The target is AerA, from Streptomycetaceae, possibly a single domain of it: MDNEVRHSVTRIWEDVLRLDDLAAGDNFFELGGHSLSASQVISRIRDSLQVEVSLAAFFEYPTIAELAHFVARQRALAHADGPRREKGEG

The starting binder is a nanobody, numbered sequentially along its chain: EVQLVESGGGLVQPGGSLTLSCAASGFTFDDDDRAWYRQAPGKKRELVAGIFIFGIIRYMDSVKGRFTISRDNAKNSVYLQMNSLRAEDTAVYYCAAVYLGPGVEDYWGQGTLVTVSS

Co-folded model of the target and the binder:
Amino acid sequence: MDNEVRHSVTRIWEDVLRLDDLAAGDNFFELGGHSLSASQVISRIRDSLQVEVSLAAFFEYPTIAELAHFVARQRALAHADGPRREKGEG
Amino acid sequence: EVQLVESGGGLVQPGGSLTLSCAASGFTFDDDDRAWYRQAPGKKRELVAGIFIFGIIRYMDSVKGRFTISRDNAKNSVYLQMNSLRAEDTAVYYCAAVYLGPGVEDYWGQGTLVTVSS
């Protein structure tokens, strides 16, 4: 379920941007985000959700809903394949 | 004292073109984001285009293929080439810069009006 991921992403954004009451459709860069704060969000997602998000992907998915969906998909793919190897390495 | 000054706005017919310029003074280019935002009356401000670290460039969906953002670090300036203008592009356009050094600071220009009308 994406609720856990969406909650985590929302909380990370609120902490990094020092805002509250963010909506799923809010655009990171319209809320005052920038390249450094984007890197901070990426780092926190890696640490708390075990998903690596590249800067290119972050800029492709700049709303909470889009980013959370991407992160949830990456987690689901990792669980479905197990830890044997990353998808596409073969 | 940091200043951003926009220029190049005006009245243009649908299908026309404009180039907006944003000259910065009071800091030097190294680690910064540069962006153009716009705000039409009664609407929220929206990101039109941005140049971010590592040369990443983003456009809002409705301007992709029509607008081009660029920067000239020697002139401390950022540009927005706007082609195939439409009535919905009518807005005040703001230049923004985020200095990514210690203490991270954001700066805004006063805005330049673009009116697309027959």

Every structure and outcome here reflects a computed view of the interface, and none comes from a laboratory measurement.

How does the binder fare with tyrosine in place of Phe52 and valine in place of Ile56, both in CDR2? It is predicted to bind worse. In the parent sequence, Phe52 rests against the target's Phe29 and Phe59, and Ile56 against its Leu55 and Phe59. The variant has no reliable placement. An added hydroxyl or a shortened side chain could suit this hydrophobic patch less well.

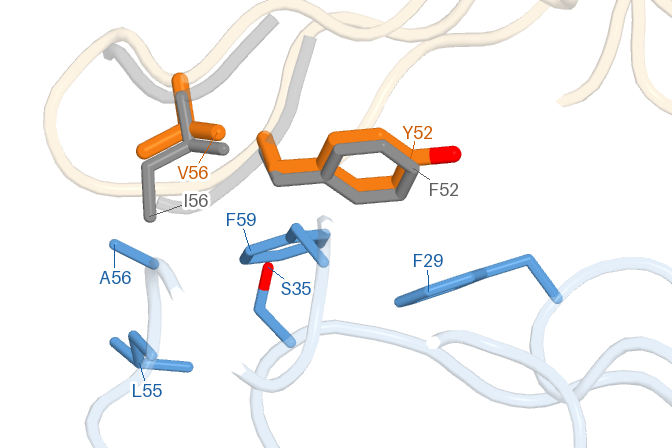
Tyrosine in place of Phe52 and valine in place of Ile56, near target Phe29, Leu55 and Phe59, with old side chains gray, new ones orange and target residues blue. Throughout, dashed lines are the polar contacts of just the one model drawn; the discussion ignores those that don't recur across predictions.

What about phenylalanine in place of Val98, in the binder's CDR3? The calculation strongly disfavors it. Valine sits against the target's His34, whereas the new design's binding position is uncertain. The ring may be too bulky for that space.

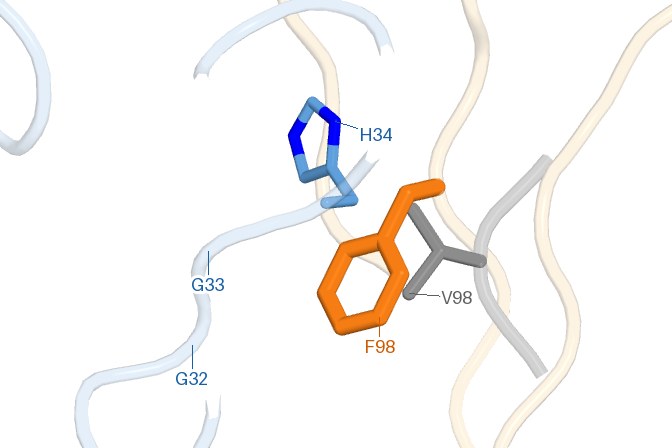
Phenylalanine in place of Val98, with target Gly32, Gly33 and His34.

What follows from methionine in place of Phe52 and serine in place of Ile53? Predicted binding is far worse, with no dependable arrangement of the complex. Binder Ile53 touches target Ser35 and Leu55, and its backbone hydrogen-bonds to Ser35. Giving up both this side chain and the neighboring aromatic ring probably removes too much nonpolar surface.

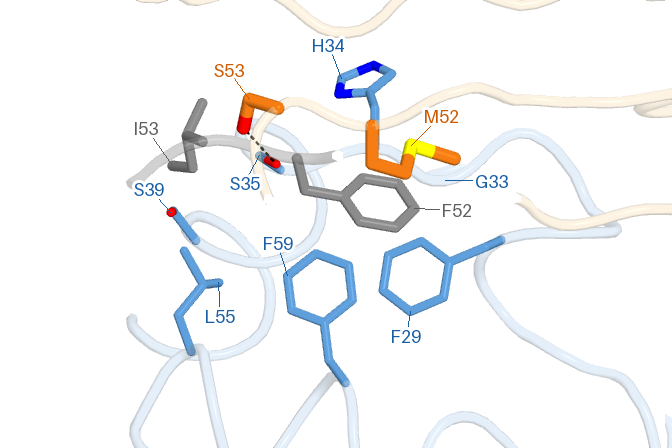
Methionine in place of Phe52 and serine in place of Ile53, near target Phe29, Ser35, Leu55 and Phe59.

How does valine in place of Leu100 affect the binder? It is expected to reduce affinity sharply. This CDR3 leucine reaches the target's His34 and Leu36. Valine is also hydrophobic but may be too short, although its contacts cannot be assigned with confidence.

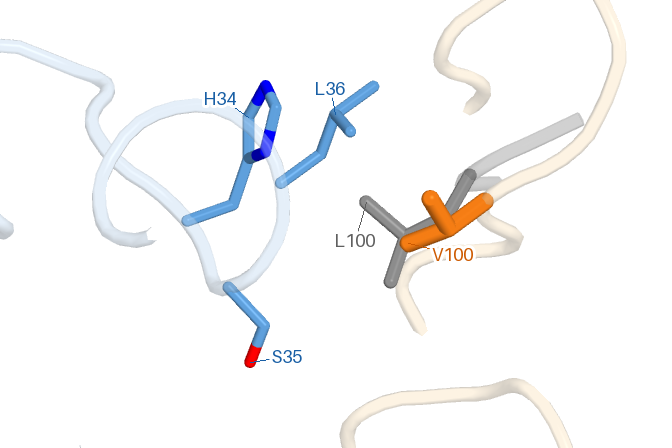
Valine in place of Leu100, with target His34, Ser35 and Leu36.

And glycine in place of Val104, farther along CDR3? This design is heavily disfavored. Binder Val104 joins Val98 and Leu100 around the target's His34. Glycine removes the side chain and can loosen the loop, either of which might explain why no clear binding mode emerges.

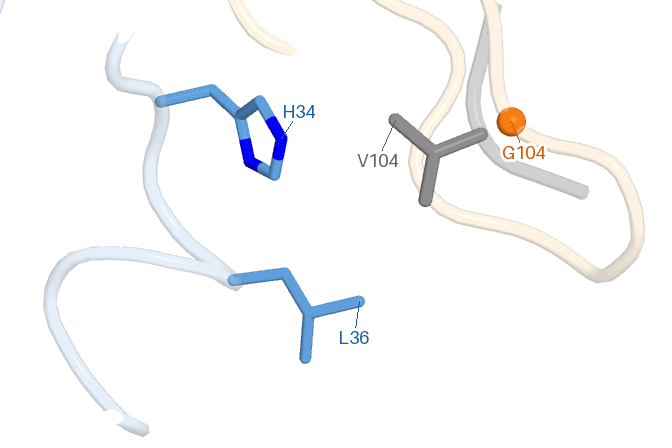
Glycine in place of Val104, overlaid on the parent complex, with target His34 and Leu36.

What happens with tyrosine in place of Asp33, in CDR1? The nanobody is predicted to bind far worse. Its aspartate hydrogen-bonds to both the backbone and the side chain of target Ser35. A large phenol is unlikely to reproduce that compact arrangement, and the variant cannot be placed reliably.

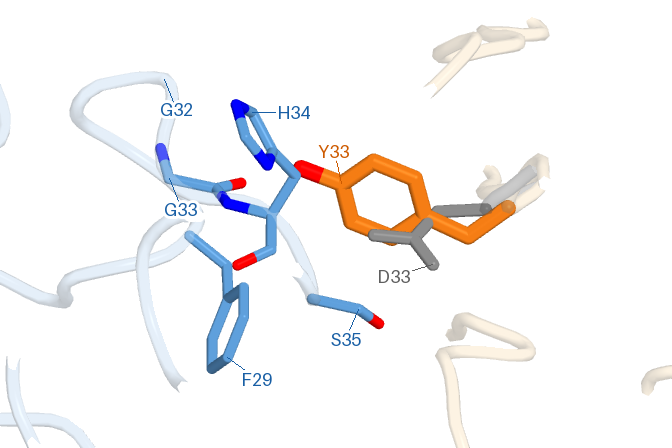
Tyrosine in place of Asp33, overlaid on the parent complex, near target His34 and Ser35.

How does valine in place of Ile56 combine with arginine in place of Leu100? The pair is strongly disfavored, and the geometry of the complex becomes doubtful. One substitution trims a side chain touching target Leu55 and Phe59, while the other brings a charge toward target His34 and Leu36. Both could disturb nonpolar packing, but their effects cannot be separated.

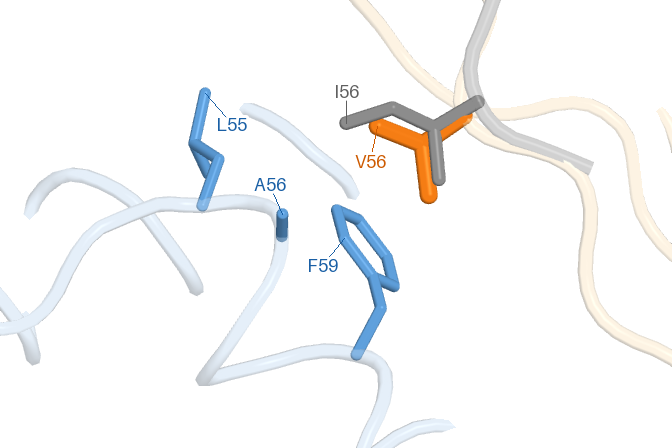
Valine in place of Ile56, overlaid on the parent complex, with target Leu55, Ala56 and Phe59.

What of glutamine in place of Asp33 with valine in place of Phe52? Affinity is expected to fall steeply. No trustworthy contacts are modelled, plausibly because the hydrogen bonds to target Ser35 and the aromatic packing on target Phe29 and Phe59 are disturbed together.

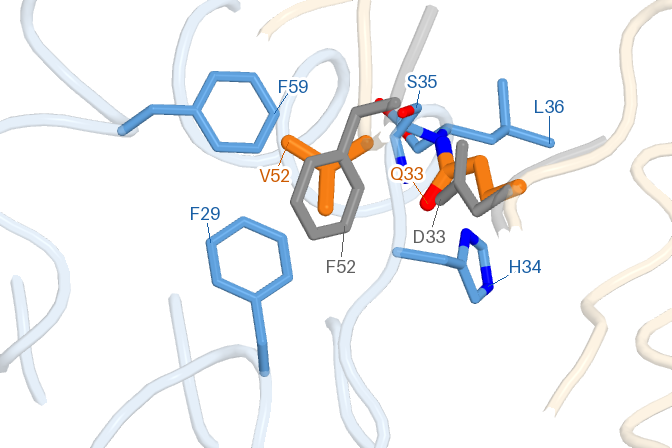
Glutamine in place of Asp33 and valine in place of Phe52, overlaid on the parent complex, near target Phe29, Ser35 and Phe59.

How does glutamine in place of Asp33 do alone? It too is predicted to bind far worse, with an unresolved interface, so this substitution suffices for a large loss. Glutamine can form hydrogen bonds, but being longer and neutral, it may fit target Ser35 poorly. The starting design remains the parent sequence.

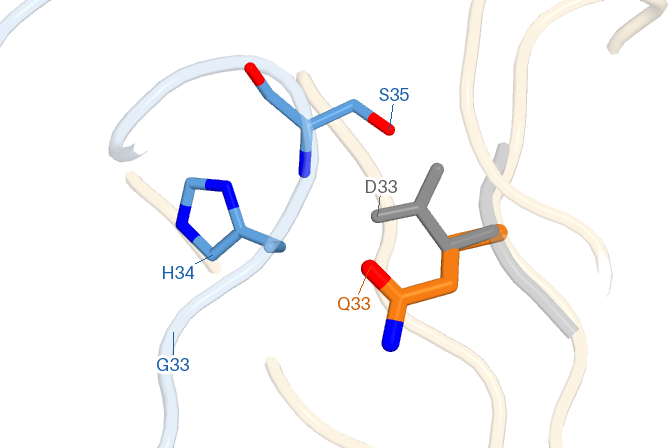
Glutamine in place of Asp33, overlaid on the parent complex, with target Gly33, His34 and Ser35.

What results from leucine in place of Ile53 and tyrosine in place of Arg58? The calculation favors this design, which becomes the parent sequence. Binder Leu53 keeps the backbone hydrogen bond and packing with target Ser35, though here it loses target Leu55. Arg58 lay against target Phe59 and bonded to its backbone, whereas Tyr58 meets target Pro62. Binder Ile56 also gains contact with target Ala56. Aromatic rings often pack well on proline, but neither substitution can be credited alone.

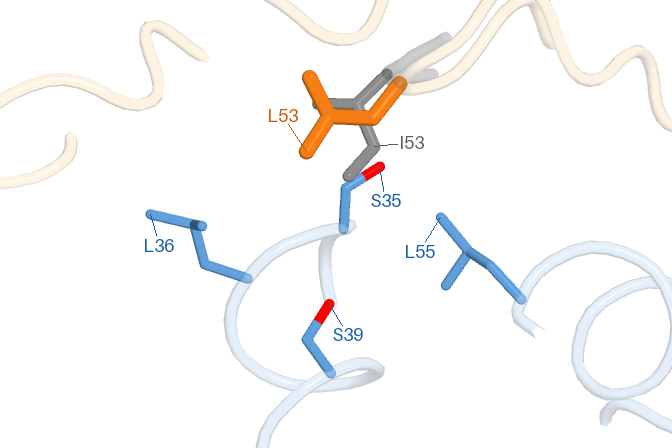
Leucine in place of Ile53, with target Ser35, Leu36, Ser39 and Leu55.

What does alanine in place of Tyr58 then do? It is expected to reduce affinity, so tyrosine stays. Alanine touches target Phe59 instead of Pro62. This suggests that the larger side chain is useful, without settling how tyrosine alone compares with arginine.

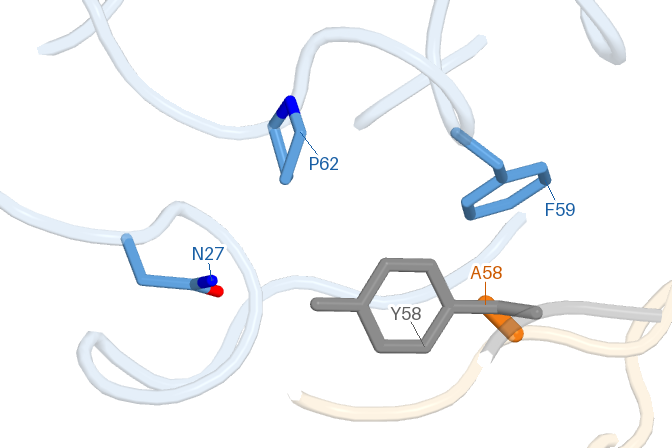
Alanine in place of Tyr58, with target Asn27, Phe59 and Pro62.

How does the binder respond to asparagine in place of Asp33? Computed binding is much worse, and the hydrogen bonds to target Ser35 give way to an uncertain interface. Asparagine nearly matches aspartate in size, so this result, alongside those for tyrosine and glutamine, points to a need for the carboxylate itself.

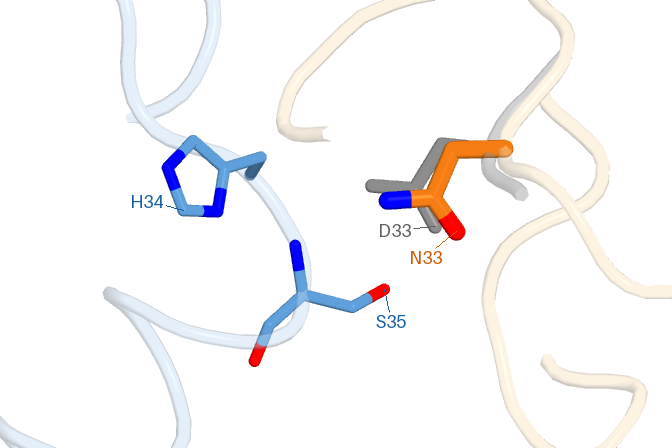
Asparagine in place of Asp33, overlaid on the parent complex, with target His34 and Ser35.

What about leucine in place of Phe54 with proline in place of Gly103? The design is predicted to bind better, and both substitutions enter the parent sequence. Leucine contacts target Leu55 as phenylalanine did, while binder position 103 has no lasting target contact before or after. Proline might steady CDR3, but the contacts do not explain the gain.

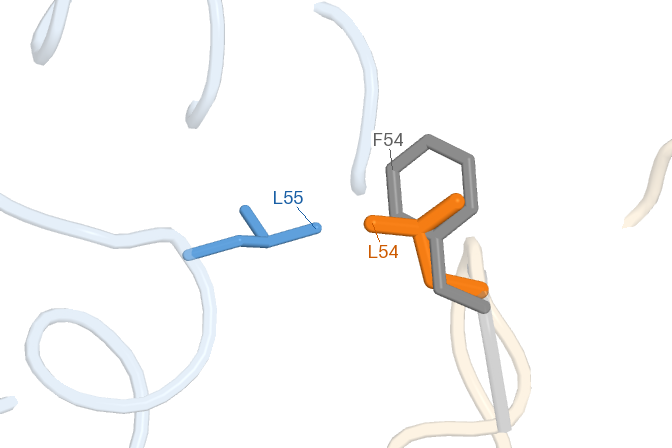
Leucine in place of Phe54, with target Leu55.

What is the effect of arginine in place of Asp33 and valine in place of Leu53? They are strongly disfavored by the calculation, which finds no convincing placement. Both parent residues hydrogen-bond to target Ser35, Leu53 through its backbone. Losing the carboxylate is a likely cause, given the other designs at position 33, though the shorter valine may contribute.

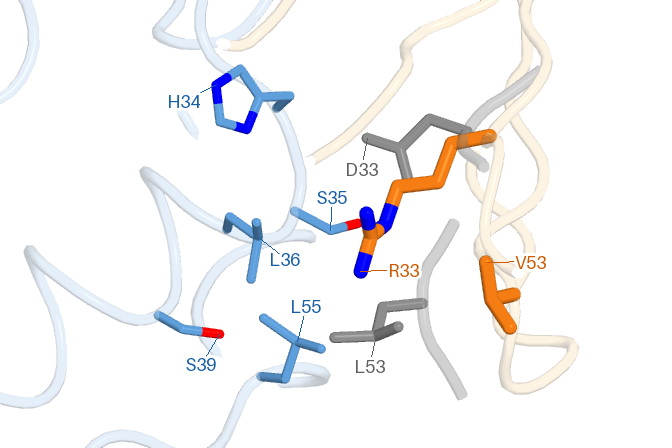
Arginine in place of Asp33 and valine in place of Leu53, overlaid on the parent complex, near target Ser35 and Leu55.

How does arginine in place of Asp106, in CDR3, fare? It is expected to enhance affinity and is carried forward. Aspartate makes no persistent contact with the target, but arginine hydrogen-bonds to the backbone of target Gly32 and Gly33 and lies against Gly32. Its length and hydrogen-bond donors probably suit the accessible carbonyls of this loop.

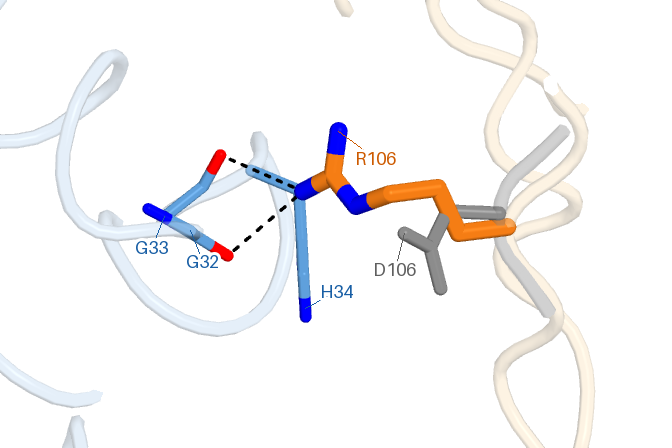
Arginine in place of Asp106, with target Gly32, Gly33 and His34.

What comes of aspartate in place of Leu53 and tyrosine in place of Val98? This design is predicted to bind far worse, and its contacts are indeterminate. In the parent sequence, Leu53 touches target Ser35 and Leu55, and Val98 touches target His34. A charge beside Leu55 may be costly, and tyrosine may crowd His34, as suspected for phenylalanine.

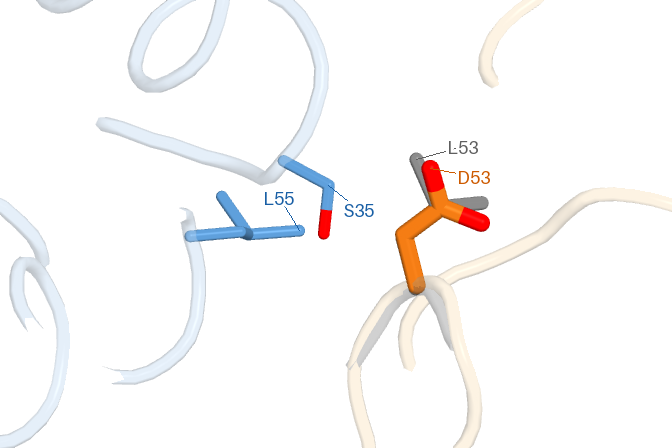
Aspartate in place of Leu53, with target Ser35 and Leu55.

And asparagine in place of Asp31, in the binder's CDR1? Predicted binding is essentially unchanged, and the parent sequence is kept. Neither residue engages the target steadily, which probably explains why an exchange so costly at position 33 is tolerated here.

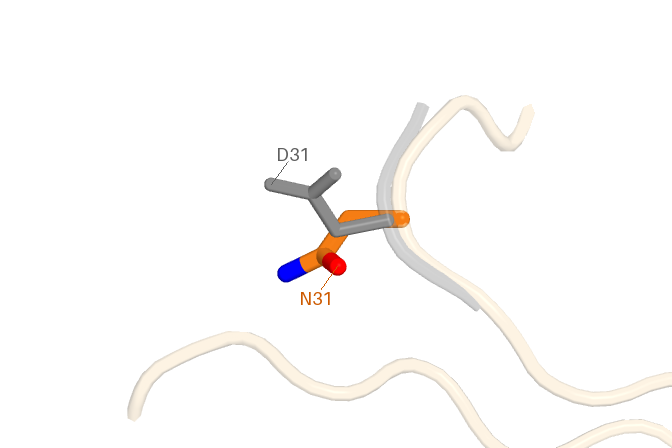
Asparagine in place of Asp31, with no target residue near enough to draw.

The best design overall carries Leu53, Leu54, Tyr58, Pro103 and Arg106, has a confidently modelled interface, and is predicted to bind far better than the start: EVQLVESGGGLVQPGGSLTLSCAASGFTFDDDDRAWYRQAPGKKRELVAGIFLLGIIYYMDSVKGRFTISRDNAKNSVYLQMNSLRAEDTAVYYCAAVYLGPPVERYWGQGTLVTVSS

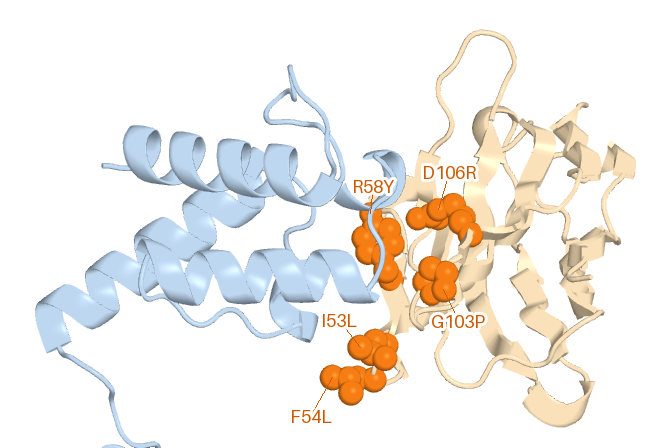
The whole final complex, with the target pale blue, the binder pale orange and side chains that differ from the start as orange spheres.

Against AerA, the predictions favor a binder that holds target Ser35 through the carboxylate of Asp33 and the backbone of Leu53. They favor aliphatic side chains at binder positions 98, 100 and 104 around target His34, and arginine at 106 to reach the backbone of target Gly32 and Gly33. The target's hydrophobic Phe29, Leu55 and Phe59 are best matched by binder Phe52, Leu53, Leu54 and Ile56. Framework residues Tyr37 and Leu47, never varied, add contacts with target Phe29 and Glu30. Tyrosine is preferred to alanine at binder position 58, although it shows no steady contact in the final complex.

The calculations argue against replacing the binder's Asp33, even with asparagine, putting an aromatic ring at 98, or shortening Leu100 or Val104. On the weaker evidence of paired substitutions, they also discourage replacing Phe52, shortening Ile56, or making position 53 small or polar.